User: One isoleucine on a helix of Klumppvirus Gp74 lies against three aromatic side chains of a nanobody. How is it held?

Target: MMTYKEYEIMQINMLANLPYTRIRHINKSHSENKSHLCVNCGAELTKFYYSTASYKVNIPFKIVYTDTFLYLAVCSDTKGCYQRYCERIDNNVNG

Starting nanobody, numbered sequentially: QVQLQESGGGLVQAGGSLRLSCAASGRSLSDYDMAWFRQTPGKEREFVAAIARPGGPKLYADSVKGRLTISRGNAKNTVSLQMNVLKPDDTAVYYCAAGGEGPFYLFDYWGQGTQVTVSS

Modelled complex:
């Protein structure tokens, strides 16, 4: 399991070497019409709610657009992201 | 909106020291997380060091820990990288970068780079 420092540096290097054209910052007040998962921790960044038949932002995140029209989503909060990553790894080891 | 210019690079013998400086125009660097990256031909950019907004922490790559020190120059709107005990592996173009808001170190603004060459 990598340390928080190693996790931070990994994300810093990833973004510094990604040929992106635009970044959108998504908070809980925004509307998103589809599912997004964090590329790093795997968390559901948006969740579908049957009562409204719509998605709501569950965890604030960034959408990073590349110049090839591909994108990825990453949590805005690195500490929370790392915490979820660690929980996922612990669950896999225990399961 | 902020423009960054590196200086202080050059040729130095192994074991020597250099001090890189990053000067900003347009905006106060106290509003940004700041970082240094380096790059050799044919390789990706490599994180070297970061310093958060004033009052925040510093972060160093393991390969440079104990040899390089990042600091802010309050009055001159600068960030510096003191480089000691230089090794040939430290040869690279060094870039200064400034980040926007947020907990991730996302760096939107980049300098042109300054060459550091360490001879054995």
């Amino acid at each position: 399991m990598m340390t928080y420092k190693e996790y931070e540096i990994m994300q810093i290097n990833m973004l510094a070497n990604l040929p992106y054209t635009r970044i959108r910052h998504i908070n809980k007040s925004h509307s998103e019409n589809k599912s997004h998962l964090c590329v790093n921790c795997g968390a559901e960044l948006t969740k579908f709610y049957y009562s409204t038949a719509s998605y709501k932002v569950n965890i604030p995140f960034k959408i990073v657009y590349t110049d090839t029209f591909l994108y990825l989503a990453v949590c805005s909060d690195t500490k929370g992201c790392y915490q979820r990553y660690c929980e996922r790894i612990d669950n896999n080891v225990n399961g | 909106q902020v423009q960054l210019q590196e200086s202080g690079g050059g040729l130095v013998q192994a074991g020597g020291s250099l001090r890189l400086s990053c000067a900003a125009s347009g905006r106060s660097l106290s509003d940004y997380d700041m970082a240094w990256f380096r790059q050799t031909p044919g390789k990706e950019r490599e994180f070297v060091a970061a310093i958060a907004r004033p009052g925040g922490p510093k972060l160093y790559a393991d390969s440079v820990k104990g040899r390089l020190t990042i600091s802010r120059g309050n009055a001159k709107n600068t960030v510096s990288l003191q480089m000691n005990v230089l090794k040939p592996d430290d040869t690279a173009v060094y870039y200064c970068a400034a980040g926007g808001e947020g907990p991730f170190y996302l760096f939107d603004y980049w300098g042109q780079g300054t060459q550091v060459t360490v001879s054995s």

Reply: That is target I12, met by binder F37, F47 and Y105. The nanobody's framework covers this helix, while CDR3 reaches toward target Y20, I23 and T78. All structures and outcomes here come from a prediction model, with no binding measured.

User: In CDR3, F104 touches target Q11, C75 and T78, and L106 touches L15 and I23. What does F104Q+L106F do?

Reply: It ranks far worse, and the model cannot place the nanobody reliably. Lost aromatic contact or crowding at 106 could be responsible.

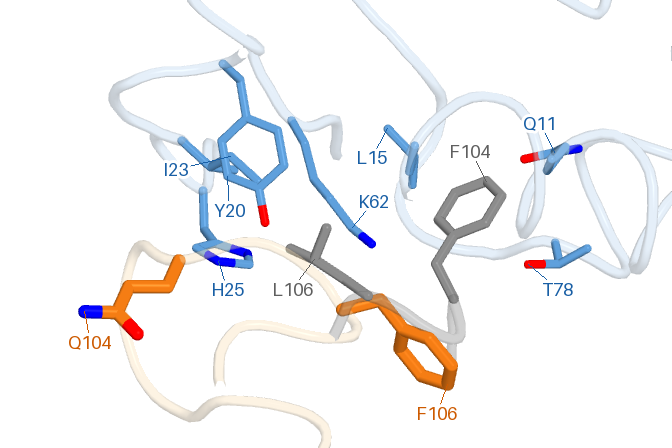
F104Q+L106F overlaid on the earlier pose near target Q11, L15 and I23, with old side chains gray, new ones orange and target residues blue. In every panel, a dashed line is a polar contact in that particular model; some don't hold up in repeat predictions, and the text doesn't count them.

User: And L29S+D108Q? L29 in CDR1 has no steady contact, and D108 in CDR3 grazes target Y20.

Reply: This ranks better and becomes the current lead. Q108 rests against Y20, perhaps more easily without a charge, while S29 makes no lasting contact. Binder Y105 gains target K62, and F104 loses Q11 and T78.

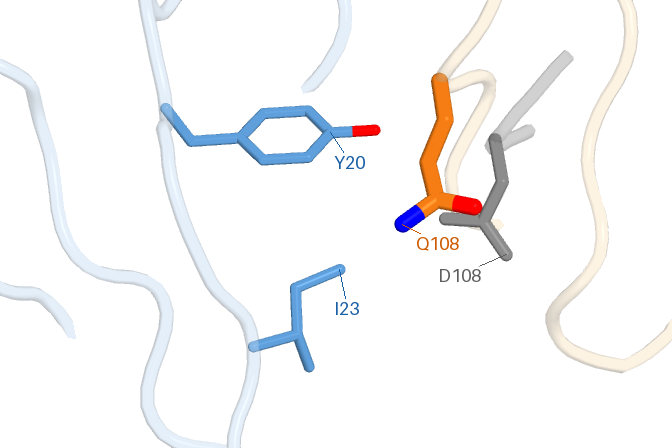
D108Q beside target Y20 and I23.

User: What about F104L+Y105I+L106W+F107L? In order, these graze target I12, meet K62 and hydrogen-bond to C75's backbone, touch L15 and I23, and bond to Y20 through the backbone.

Reply: Computed binding falls sharply, with no dependable pose. All four replacements are hydrophobic, so shape probably matters too.

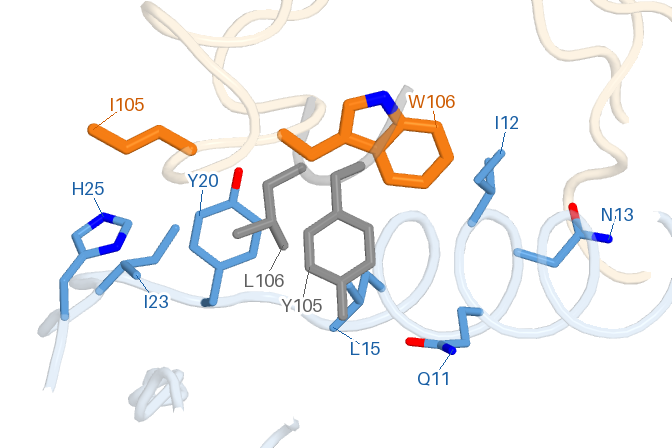
L106W and Y105I overlaid on the earlier pose near target I12, L15 and I23.

User: In CDR3, E101 touches target H25, and Y105 still meets K62 and C75. How does E101D+Y105T fare?

Reply: The modelled interaction gets stronger, making this the current lead. D101 hydrogen-bonds to H25 and touches K62, while T105 hydrogen-bonds to K62. Shorter polar side chains may fit this polar patch more closely.

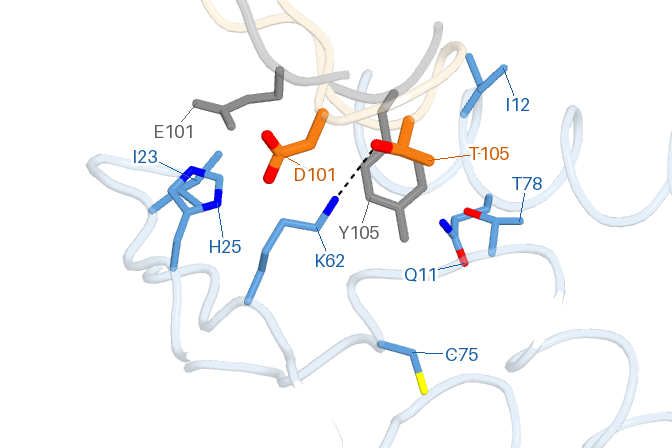
Y105T and E101D near target H25, K62 and C75.

User: Consider L59N+F104L+L106F+Q108E. L59 in CDR2 lies against target K5, E8 and I9, F104 against I12, L106 against L15 and I23, and Q108 against I23.

Reply: It ranks far worse. N59 only hydrogen-bonds to E8, L104 skims E8 and I12, F106 trades L15 for Y20, and E108's backbone bonds to Y20. Hydrogen bonds from binder R45 to target A16 and T105 to K62 disappear. The new bonds apparently cannot offset these losses.

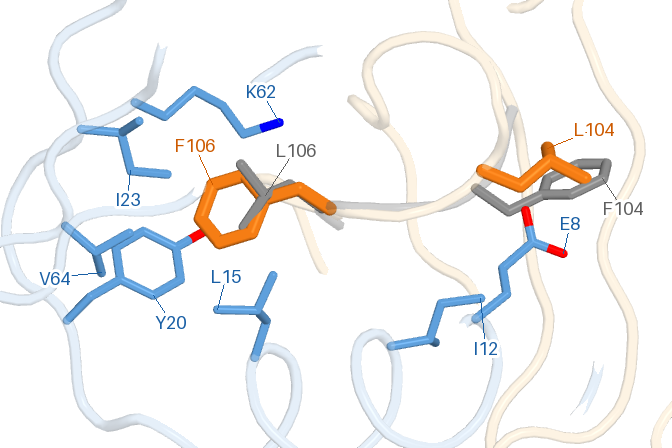
L106F and F104L near target I12, L15 and Y20.

User: What of K58T+G99A+D101A+T105F? K58 in CDR2 and G99 in CDR3 have no steady contacts; D101 and T105 hold target H25 and K62.

Reply: The model finds it much less likely to bind. T58, A99 and A101 make no lasting contact, F105 moves to target E8 and I12, and binder R45 loses its bond to A16. Giving up the polar contacts plausibly hurts.

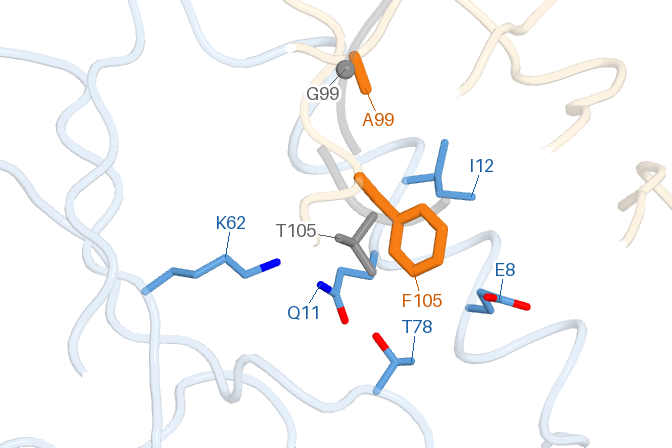
T105F and G99A near target E8, I12 and K62.

User: And D101S+L106D, replacing the contacts with target H25 and K62, and with L15 and I23?

Reply: It is predicted to be very damaging, leaving no credible pose. A carboxylate facing two hydrophobic side chains is a likely cost.

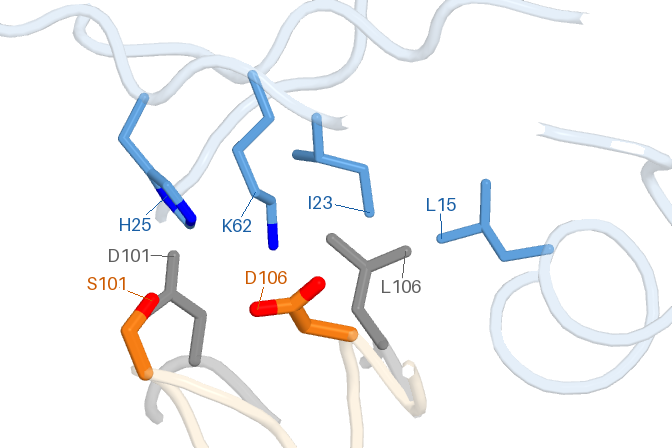
L106D and D101S overlaid on the earlier pose near target L15, I23 and H25.

User: Take G102L+P103D+F104S+F107Y. G102 has no steady contact, P103 grazes target E8, F104 and F107 touch I12, and F107's backbone bonds to Y20.

Reply: Computed binding goes up, and all four carry forward in the current lead. D103 forms a salt bridge with target K62. L102 stays clear, S104 only brushes the target, and Y107 keeps I12 but loses the Y20 bond. T105 leaves K62 for Q11, I12 and T78, and D101 loosens against H25. The charge pair and resettled threonine may explain the gain, though neither is isolated.

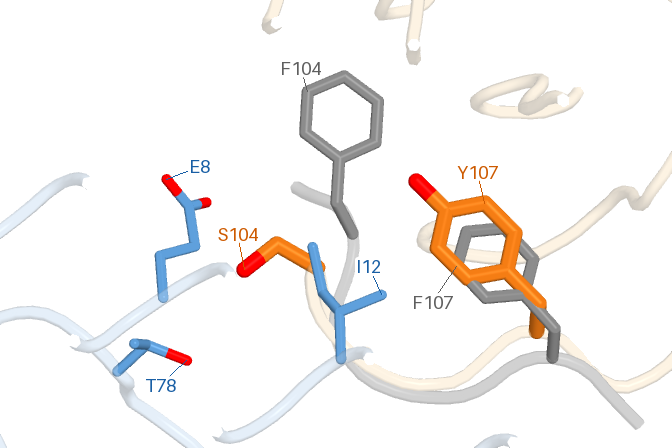
F107Y and F104S near target E8, I12 and T78.

User: What about L59Q+D103E+S104D+L106V? L59 covers target K5, E8 and I9, D103 pairs with K62, S104 brushes E8, I12 and T78, and L106 now touches L15, Y20 and I23.

Reply: The modelled interaction gets much weaker. Q59 only hydrogen-bonds to E8, V106 keeps just I23, and E103 and D104 merely graze S76 and K62, respectively. Neither acid restores the salt bridge, suggesting that placement matters alongside charge.

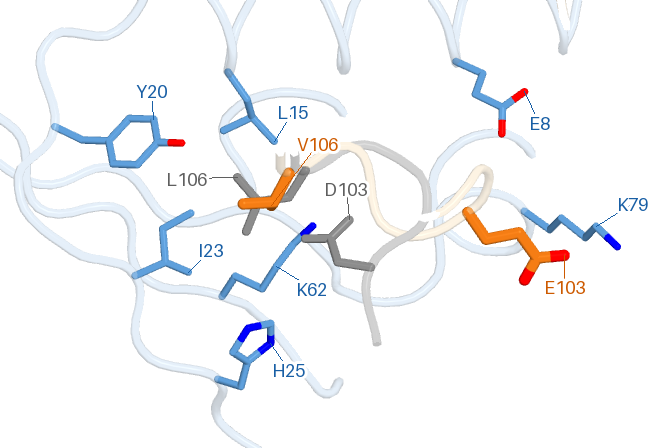
L106V and D103E near target L15, I23 and K62.

User: And L102Q+T105E+L106I+Y107P? L102 is free, T105 meets target Q11, I12 and T78, L106 has its three partners, and Y107 touches I12.

Reply: It ranks far worse, with no trustworthy placement. Proline may distort the loop, and glutamate may suit the I12 surface poorly.

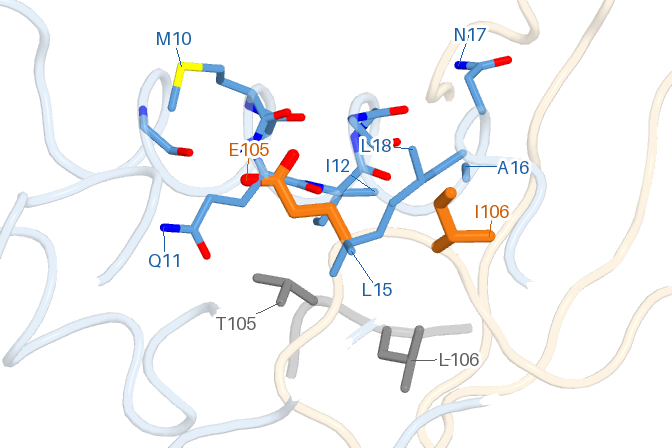
T105E and L106I overlaid on the earlier pose near target Q11, I12 and L15.

User: How does L59V+L102P+S104I+L106F do? Both outer leucines sit on their target patches, L102 is free, and S104 touches lightly.

Reply: It is less likely to bind, by the model. V59 keeps only target I9, F106 loses Y20, and binder Y107 loses I12. P102 and I104 add no firm contact, so reduced packing is the likely cause.

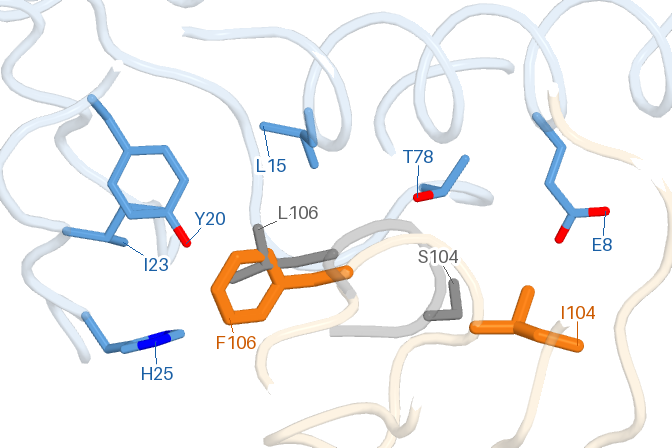
L106F and S104I near target L15, Y20 and I23.

User: What about L59W+S104L, enlarging the residue over target K5, E8 and I9 and the serine near I12?

Reply: Computed binding drops steeply. W59 only skims E8, and L104 only skims I12. Tryptophan may be too bulky to lie where leucine does.

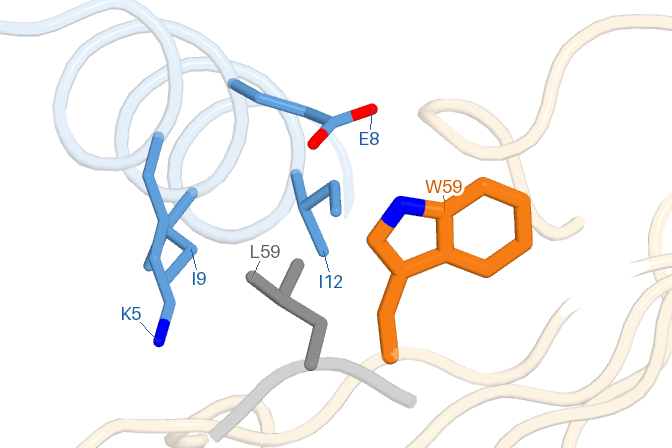
L59W beside target K5, E8, I9 and I12.

User: L106 meets target L15, Y20 and I23, and Y107 meets I12. What happens with L106R+Y107H?

Reply: The pair is predicted to be highly damaging, and no reliable pose emerges. More polar side chains, especially charged arginine, probably mismatch these hydrophobic partners.

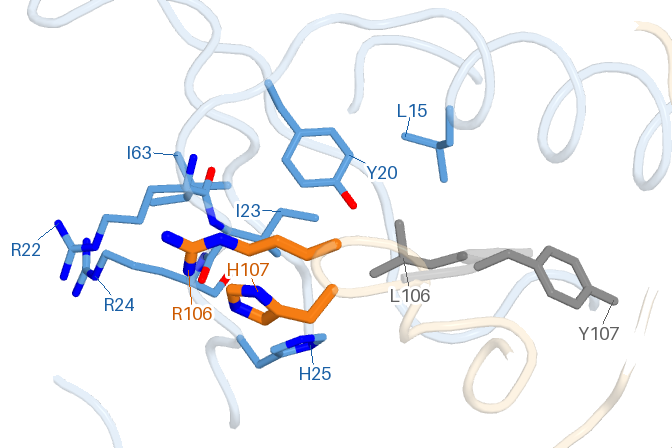
L106R and Y107H overlaid on the earlier pose near target L15, Y20 and I23.

User: And L59V+T105S, trimming the residues against target K5, E8 and I9 and against Q11, I12 and T78?

Reply: This ranks far worse. V59 just grazes E8, and S105 keeps Q11 and I12 but loses T78. Each sheds one carbon, which may loosen a close fit.

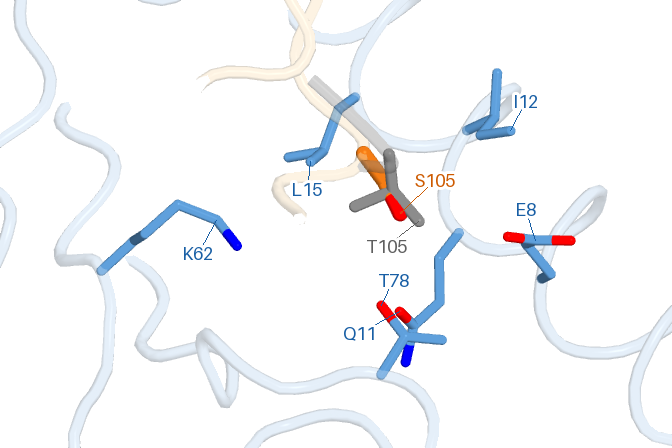
T105S near target Q11, I12 and T78.

User: D103 pairs with target K62, and T105 touches Q11, I12 and T78. What if they swap, as D103T+T105D?

Reply: The modelled interaction weakens greatly. T103's backbone bonds to T78, the salt bridge goes, and D105 retains only Q11. The acid seems useful facing the lysine but poorly suited beside I12.

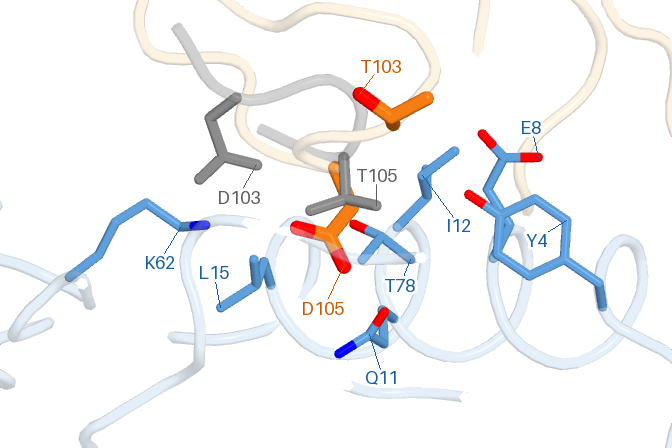
T105D and D103T near target I12, K62 and T78.

User: What about D103S+S104Y, replacing target K62's partner and the serine brushing E8, I12 and T78?

Reply: It ranks worse. S103 hydrogen-bonds to K62, and binder D101 takes over the salt bridge, perhaps cushioning the loss. Y104 adds no firm contact, while T105 loses target T78 and Y107 loses I12.

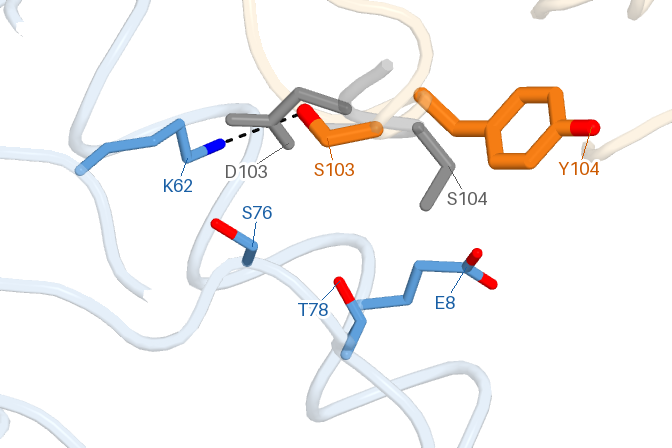
D103S and S104Y near target E8, K62 and T78.

User: And L59Q+S104R, at the leucine over target K5, E8 and I9 and that same serine?

Reply: Computed binding goes down. Q59 hydrogen-bonds to E8, R104 finds no steady partner, and binder T105 loses T78. A hydrogen bond again seems a poor substitute for leucine's packing.

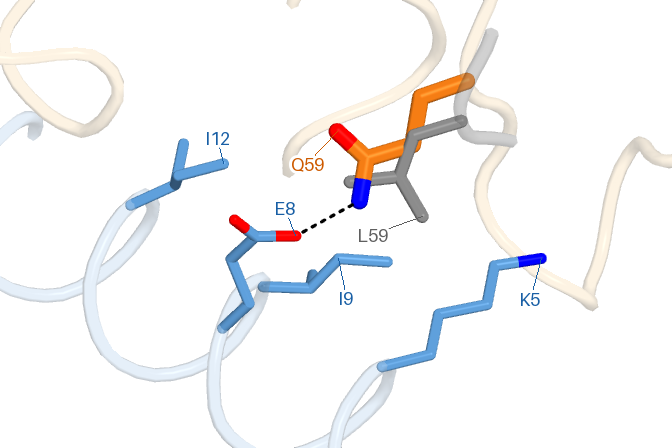
L59Q beside target K5, E8, I9 and I12.

User: Which design ranks best overall?

Reply: The one carrying L29S+E101D+G102L+P103D+F104S+Y105T+F107Y+D108Q. It ranks far better than the start, with moderate confidence in its predicted interface.

Final nanobody: QVQLQESGGGLVQAGGSLRLSCAASGRSSSDYDMAWFRQTPGKEREFVAAIARPGGPKLYADSVKGRLTISRGNAKNTVSLQMNVLKPDDTAVYYCAAGGDLDSTLYQYWGQGTQVTVSS

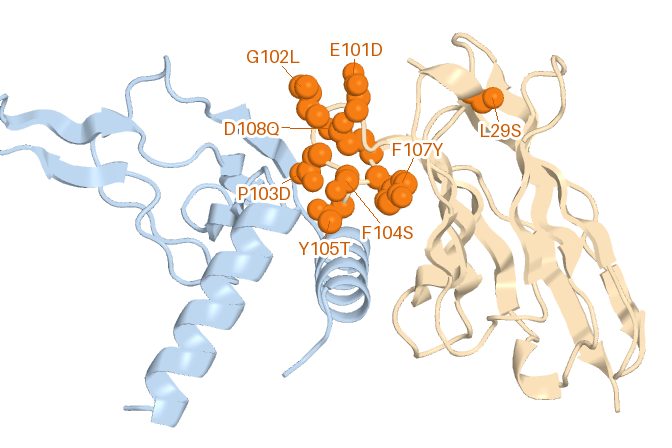
The final complex, with the target pale blue, the binder pale orange and changed side chains as orange spheres.

User: What does this target want from a binder?

Reply: The predictions favor hydrophobic cover for its helix. Binder F37, F47 and W110 span target I9, I12 and A16, with binder D62 pairing with target K5, although these framework positions are never varied.

In the binder's loops, they favor leucine at 59 against target K5, E8 and I9, and leucine at 106 against L15, Y20 and I23. Every variant replacing either ranks lower, though always with other changes present. They also favor aspartate at 103 for target K62, threonine at 105 for Q11, I12 and T78, an aromatic at 107 for I12, and a small serine at 104. They weigh against charge at 105 or 106, resizing either leucine, and trading close packing for a lone hydrogen bond.